The surface that the binder covers on YafQ, a bacterial mRNA interferase, runs from a pair of helices across neighbouring strands and onto the adjoining loops. It mixes aromatic and aliphatic side chains with polar and charged ones. The binder is an 89-residue helical miniprotein. All structures here are computed, and every verdict on binding comes from a prediction about the interface, not from a measurement.

Target sequence: MTSKKTAKDKRAVLPRSSDYTKEFLADWQRLSRSGRYDMGKLKQVMMLIIANDEPLGAEWVDHALSGNQWKNCRELHVGGNFLLIYRIEPLSKFEMVVFVRTGTHSELFK

Starting binder sequence: MSEEEELLERNELIFETAEMQLKYAVEAYRRGGMSDEQLLEQLRHLDRILDRLEEFFRRSPGRGAEARYIAARVARRKVRRAIREIESR

Computed backbone of the complex, before any changes:
Amino acid sequence: MTSKKTAKDKRAVLPRSSDYTKEFLADWQRLSRSGRYDMGKLKQVMMLIIANDEPLGAEWVDHALSGNQWKNCRELHVGGNFLLIYRIEPLSKFEMVVFVRTGTHSELFK
Amino acid sequence: MSEEEELLERNELIFETAEMQLKYAVEAYRRGGMSDEQLLEQLRHLDRILDRLEEFFRRSPGRGAEARYIAARVARRKVRRAIREIESR
Repeated sequence: MTSKKTAKDKRAVLPRSSDYTKEFLADWQRLSRSGRYDMGKLKQVMMLIIANDEPLGAEWVDHALSGNQWKNCRELHVGGNFLLIYRIEPLSKFEMVVFVRTGTHSELFK
Repeated sequence: MSEEEELLERNELIFETAEMQLKYAVEAYRRGGMSDEQLLEQLRHLDRILDRLEEFFRRSPGRGAEARYIAARVARRKVRRAIREIESR
């Protein structure tokens, strides 16, 4: 069975609005200034989340986080130990993505 | 690094994602995946973001800041035109 765009159209998948925590913006600047991380790849996956055209590919290892401090948050792997934490907030007509944190596993999970 | 450089870096990221949000919303709308009301709501959110960015980049020092200001102004004009086109129906 060949994949058809009509199968995707059944769900009325919509692009998301985006927002940021202050912590995410600080994380992003710290990582950018270090020069050790692929910030282009981080932006790439952020854009995929905003576009919301299709589920994230398995290569991102996207999954829900547990624990009250991470309620409604998801985590994905930008590469190696480089993570993005975000949450999806349903609104009446569309979804909003909030970018929550980014950094290494040890920085984000003590 | 100055606080002004920090704000510039943060606003550049926000602008880049706002431009992509605009692109995606228009594409979804043209494909019939988004109602006029849904598109309007996203465009109004984008207008608020781009208004703040346009004003910030207008006041920013440096030569690269002018290019960012022009880009933000162009994006905002596109958003405002789209809003008016839908509201006139």

In the starting model, the binder's first helix lies along the site, from the target's Q29 and R33, past its Y20, M47 and I50, to its P15. The second helix meets the target's K93 and F94. Each candidate is made from, and compared with, the best design so far, called the incumbent. Edits always refer to binder positions.

## Candidate 1: T17D

With T17D, the binder is predicted to bind far more tightly. The threonine, in the middle of the first helix, hydrogen-bonds to the target's Y20 and packs against its Y20, M47 and I50. Aspartate keeps the hydrogen bond and the I50 contact, adds a hydrogen bond to the target's S18, and forms a salt bridge with its K43. A short carboxylate appears well suited to this cluster of hydrogen-bond donors.

The pose also shifts. The binder's M1 and E9 leave the target's R33, while the binder's R10 pairs with target D19 and its H45 hydrogen-bonds to target S17. Some of the gain may come from this new seating. The candidate becomes the incumbent.

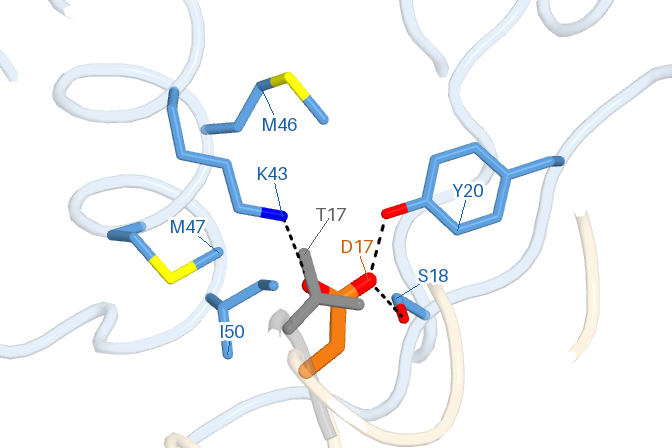
T17D beside the target's S18, Y20, K43 and I50, with the old side chain in gray, the new one in orange and target residues in blue. These views use one predicted model apiece and draw its polar contacts as dashes; the description keeps to bonds found in a majority of the models.

## Candidate 2: E9L/E27R/Q42M

Together, E9L/E27R/Q42M are predicted to be advantageous. In the first helix, E9 rests against the target's W28, whereas leucine covers both W28 and L25. In the second helix, Q42 hydrogen-bonds to the backbone of the target's P15 and touches its F94; methionine gives up that bond and packs on both rings. Position 27 makes no lasting contact as either residue.

Placing nonpolar side chains on nonpolar patches is a plausible source of the gain, though no single edit can be credited. All three are carried forward in the new incumbent.

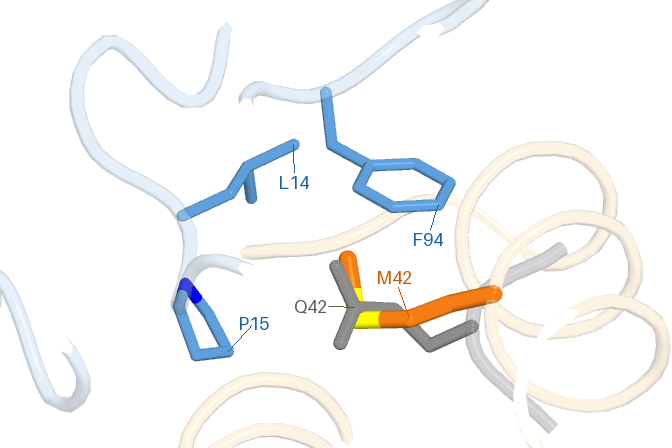
Q42M with the target's L14, P15 and F94.

## Candidate 3: E6A/Q21N/H45V

The combination E6A/Q21N/H45V is predicted to be severely damaging. Each edit shortens a side chain. Near the start of the first helix, E6 lies on the target's K22 and L25, but alanine only grazes L25. Q21 spans the target's P15, R16 and S17; asparagine keeps P15 and hydrogen-bonds to the R16 backbone, but no longer reaches S17. In the second helix, valine retains the contact of H45 with target F94 while losing L91 and the hydrogen bond to S17.

Two edits thus withdraw from the same target serine, which may matter, although their effects cannot be separated. The incumbent stays.

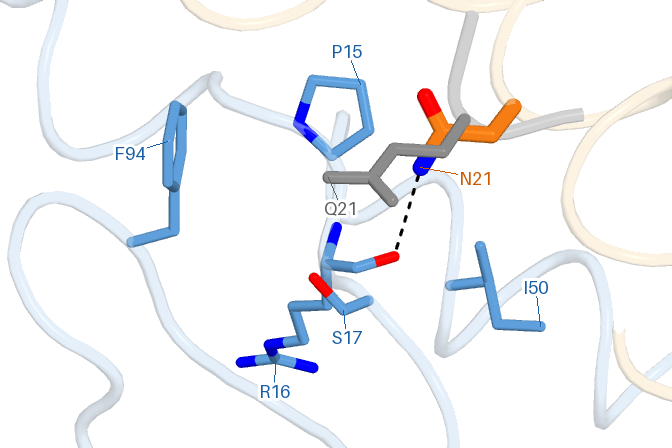
Q21N beside the target's P15, R16 and S17.

## Candidate 4: E5Q/E16G/A28H

Predicted binding is essentially unchanged by E5Q/E16G/A28H. The binder loses the salt bridges from E5 to the target's R33 and from E16 to its K43, and neither replacement makes a steady contact. Farther along the first helix, histidine reaches the target's P15 and D53, which A28 does not.

Either these salt bridges contribute little, as is common for ion pairs exposed to water, or the histidine offsets their loss. The edits are not kept.

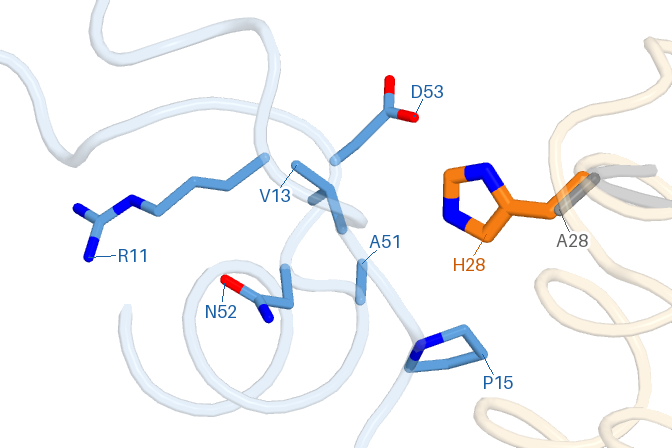
A28H near the target's P15 and D53.

## Candidate 5: E6P/E16Q/Y24W

A binder carrying E6P/E16Q/Y24W is predicted to bind more weakly. Proline loses the packing of E6 on the target's K22 and scarcely meets its L25; lacking a backbone NH, it may also disturb the helix. Glutamine at 16 turns the salt bridge with target K43 into a hydrogen bond. Y24 lies across the target's P15, A51 and D53, but tryptophan touches only A51.

A larger ring evidently need not cover more of the target. Any of these edits could contribute to the loss, and the incumbent stands.

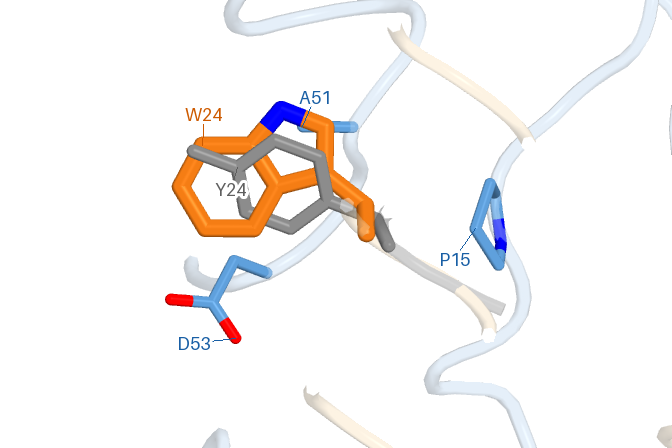
Y24W with the target's P15, A51 and D53.

## Candidate 6: R10H

On its own, R10H is predicted to weaken binding sharply. Arginine extends from the first helix, packs on the target's L25 and forms a salt bridge with its D19. Histidine keeps the packing but loses the bridge, as might be expected of a shorter, mostly neutral side chain. Farther away, the binder's M20 comes off target I50 and its Q21 comes off target P15.

The likely inference is that the pairing with D19 helps hold the whole helix in place. Arginine is retained.

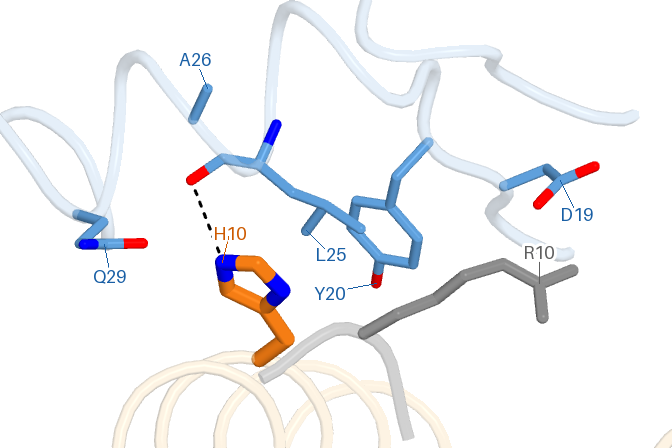
R10H beside the target's D19, Y20 and L25.

## Candidate 7: M20Y

M20Y is predicted to be tolerated. The binder's methionine packs on M47 and I50, on a helix of the target, and the tyrosine keeps only M47. The binder's E6 also loses touch with target L25. Neither of these contacts seems essential, and the patch appears to accept an aromatic ring as well as a flexible chain. With nothing gained, the incumbent remains.

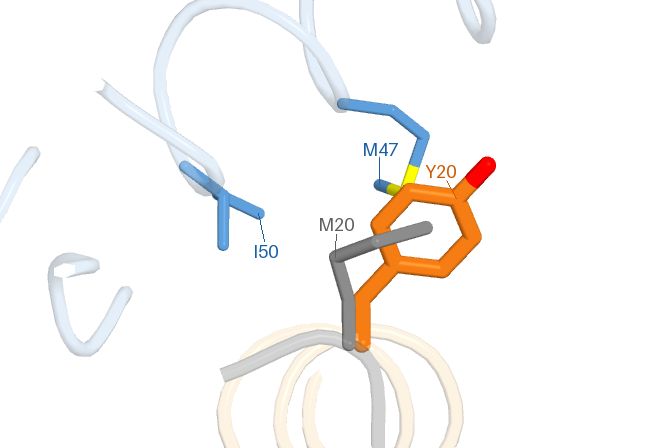
M20Y against the target's M47 and I50.

## Candidate 8: E6R

The charge reversal E6R makes no appreciable difference to predicted binding. Arginine packs on the target's K22 and L25 just as glutamate does, and the binder's M1 picks up target A26. Since opposite charges fare alike even beside a lysine, the useful part of this side chain is probably its aliphatic stem. The edit is not adopted.

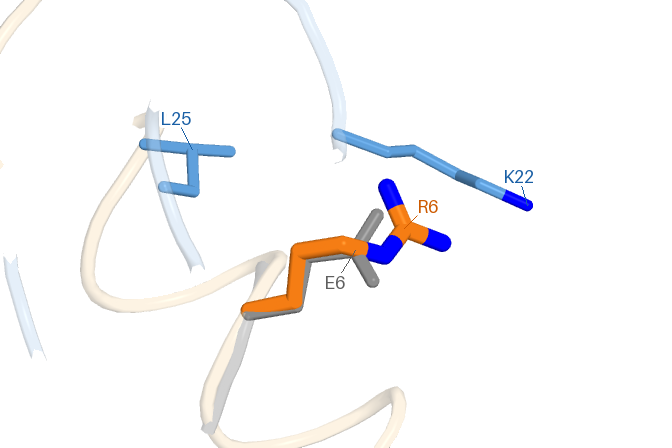
E6R with the target's K22 and L25.

## Candidate 9: E5V/E6D/S35N

For E5V/E6D/S35N, the prediction is much weaker binding. Valine at 5 loses the salt bridge to the target's R33 and hardly touches it. Aspartate at 6 takes over that bridge and packs on target Q29, abandoning K22 and L25. The binder's M1 loses the target's L25 and Q29, while position 35, in a loop, is out of contact before and after.

Candidate 4 loses the E5 bridge without a net penalty, so suspicion falls more on the shortened residue 6 and the rearranged end of the helix. No variant isolates that effect, and the incumbent is unchanged.

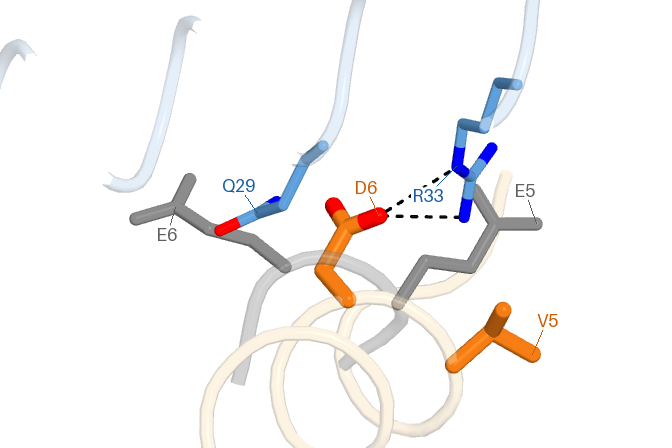
E6D and E5V near the target's Q29 and R33, with the old binder laid onto the new pose.

## Candidate 10: L9T

L9T is predicted to be roughly neutral. Leucine's packing on the target's L25 and W28 disappears, and threonine instead hydrogen-bonds to target Q29. The binder's M1 also gains target A26. A polar contact can apparently stand in for the nonpolar ones here, which cautions against attributing the gain in candidate 2 to leucine's packing alone. Leucine stays.

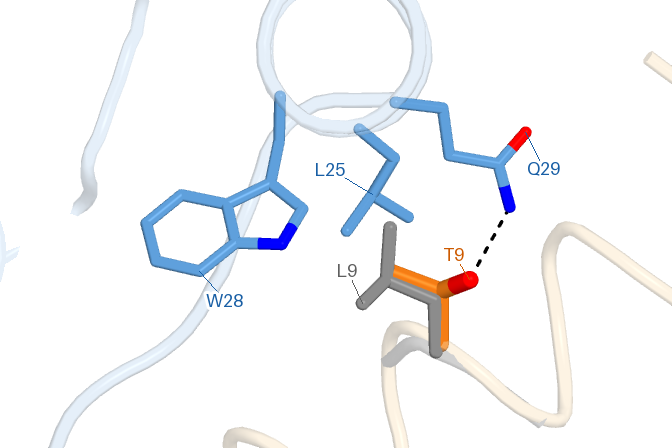
L9T among the target's L25, W28 and Q29.

## Candidate 11: E6A/L13V/D17A

The edits E6A/L13V/D17A are predicted to be highly damaging. The model finds no reliable placement for this binder, so its new contacts cannot be described. In the incumbent, E6 packs on the target's K22 and L25, L13 on its Y20 and W28, and D17 hydrogen-bonds to its S18 and Y20.

Trimming all three plausibly removes support along much of the first helix. Losing the aspartate is a natural suspect after candidate 1, but its share is unknown. The candidate is set aside.

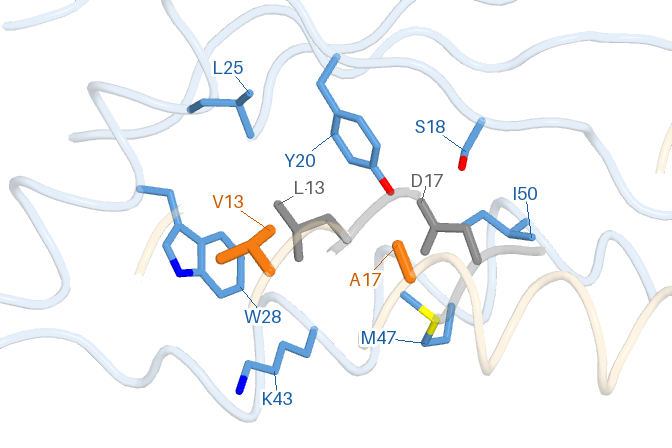
D17A and L13V with the target's S18, Y20, W28 and I50.

## Candidate 12: M1I/L13I/Q21L

With M1I/L13I/Q21L, the binder is predicted to bind far more weakly. At the N-terminus, isoleucine trades the target's L25 for A26 while keeping Q29. Isoleucine at 13 still meets target Y20 but loses W28, and the binder's L9 leaves W28 as well. Leucine at 21 touches the same target residues as glutamine: P15, R16 and S17.

Branching close to the backbone may keep isoleucine from reaching the tryptophan as L13 does. Placing a nonpolar group at 21 against a partly polar surface could also be costly. The incumbent holds.

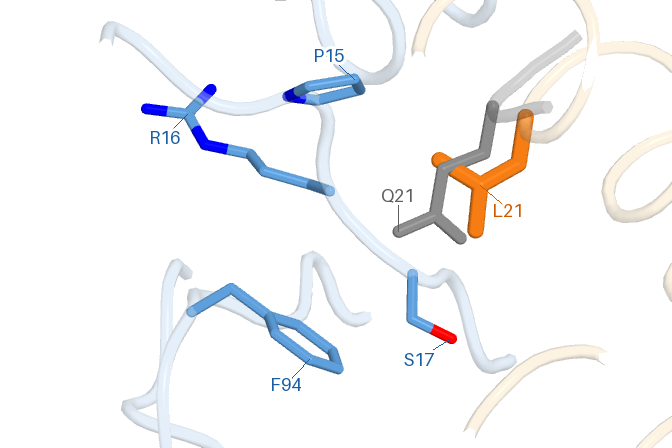
Q21L beside the target's P15, R16 and S17.

## Candidate 13: L9A

The single edit L9A is predicted to be damaging. Leucine covers the target's L25 and W28, whereas alanine just brushes L25. Threonine is tolerated at this position, but it supplies a hydrogen bond that a methyl group cannot. Position 9 therefore seems to need some real contact, whether polar or nonpolar, and leucine is kept.

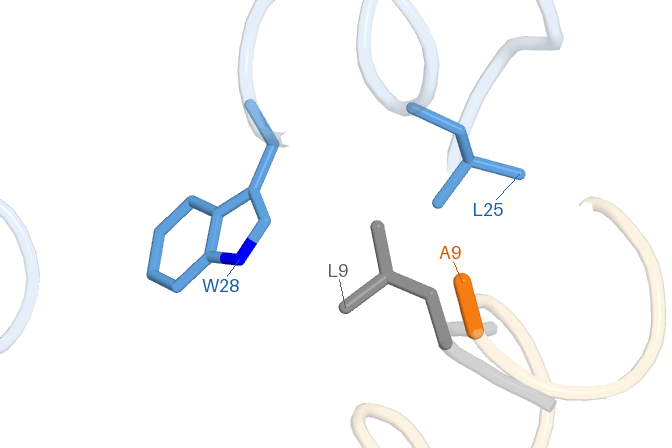
L9A with the target's L25 and W28.

## Candidate 14: D17Y

Much weaker binding is predicted for D17Y. Aspartate's hydrogen bonds to the target's S18 and Y20 are lost. Tyrosine instead packs on the target's M46, M47 and I50 and hydrogen-bonds to the backbone of its K43. The binder's E16, M20 and Y24 lose their contacts with target K43, I50 and D53, respectively.

The added packing does not compensate, probably because the ring both removes well-matched polar contacts and displaces its neighbours. Aspartate remains.

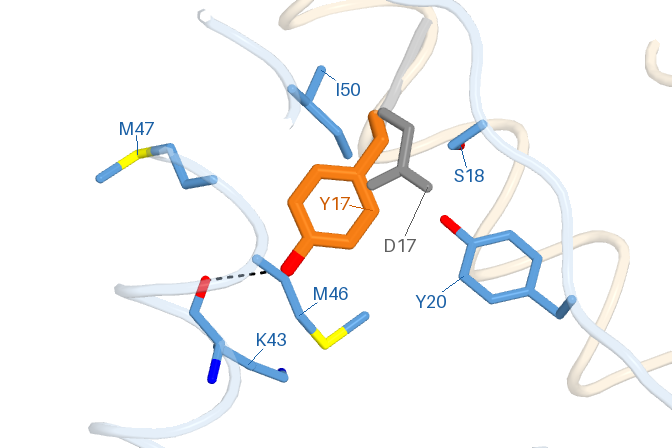
D17Y among the target's S18, Y20, K43, M46, M47 and I50.

## Candidate 15: R10K

R10K is predicted to bind about as tightly as the incumbent. Lysine preserves the salt bridge with the target's D19 and the packing on its L25, and also touches its Y20. Set beside the histidine result, this suggests that a positive charge on a long, flexible chain matters more than arginine's particular head group. The incumbent is not replaced.

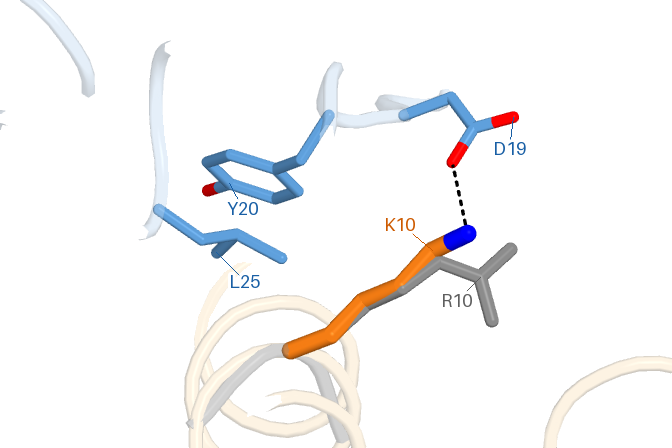
R10K with the target's D19, Y20 and L25.

## Candidate 16: R10E/E16G/E41Q

In combination, R10E/E16G/E41Q are predicted to cause a large loss of binding. Glutamate at 10 cannot pair with the target's D19 and hydrogen-bonds to its Q29 instead, still touching L25. Glycine at 16 gives up the bridge to target K43. In the second helix, glutamine keeps the contacts of E41 with the target's S92 and K93 and adds F94.

The pose shifts, returning the binder's M1 to target R33 and its E6 to target Q29, as in the starting design. E16G also appears in the neutral candidate 4, and E41Q preserves its contacts, so the charge reversal is the likeliest cause, though it is not isolated. None of the edits is kept.

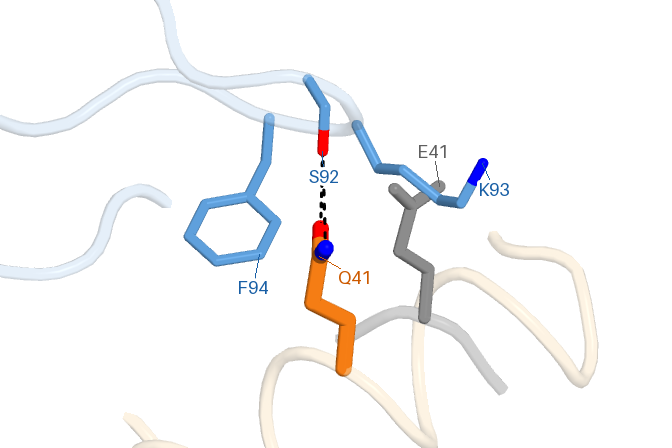
E41Q beside the target's S92, K93 and F94.

## Candidate 17: Y24Q

The prediction for Y24Q is little or no change in binding. Glutamine keeps the tyrosine's packing on the target's P15 and A51 but loses D53, which forms a salt bridge with the binder's R31 instead. An aromatic ring seems unnecessary here. Unlike the tryptophan in candidate 5, both residues reach P15, which may be the more relevant feature. The incumbent stays.

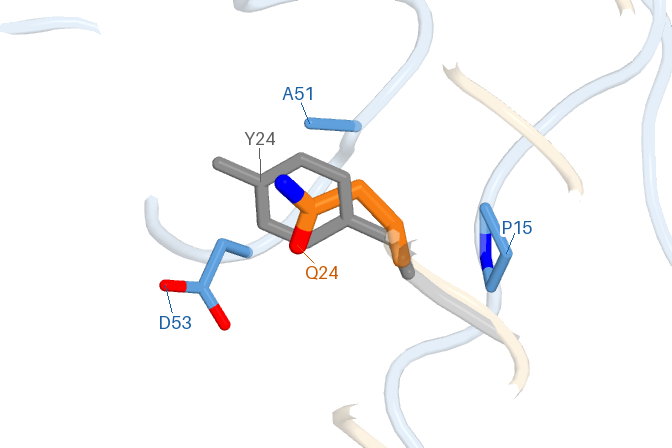
Y24Q with the target's P15, A51 and D53.

## The resulting design

The best design overall is candidate 2, which carries E9L/T17D/E27R/Q42M. Its interface is modelled with confidence, and it is predicted to bind far more tightly than the starting design.

Final binder sequence: MSEEEELLLRNELIFEDAEMQLKYAVRAYRRGGMSDEQLLEMLRHLDRILDRLEEFFRRSPGRGAEARYIAARVARRKVRRAIREIESR

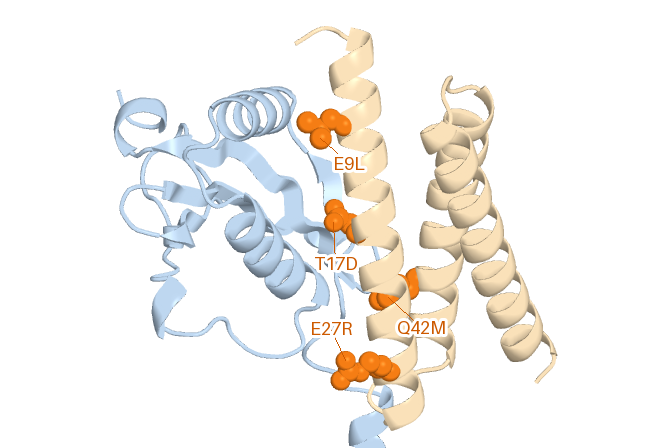
The whole final complex, with the target in pale blue, the binder in pale orange and side chains that differ from the start as orange spheres.

## What the target wants from a binder

The predictions most clearly favor two polar anchors on the binder's first helix. Position 17 does best with aspartate, hydrogen-bonded to the target's S18 and Y20. Position 10 calls for arginine or lysine, paired with the target's D19. Nearby, position 9 needs a side chain that engages the target, either leucine on L25 and W28 or threonine bonded to Q29.

Evidence from combined edits, which is less certain, favors a long side chain of either charge at 6, leucine at 13 against the target's Y20 and W28, glutamine at 21 and histidine at 45 around the target's S17, and methionine at 42 on the target's P15 and F94. There is latitude for methionine or tyrosine at binder position 20 and for tyrosine or glutamine at 24, and the salt bridges from E5 and E16 may be dispensable.

The predictions argue against a bulky ring at 17, loss of the positive charge at 10, alanine at 9, and shortening several contacting side chains at once.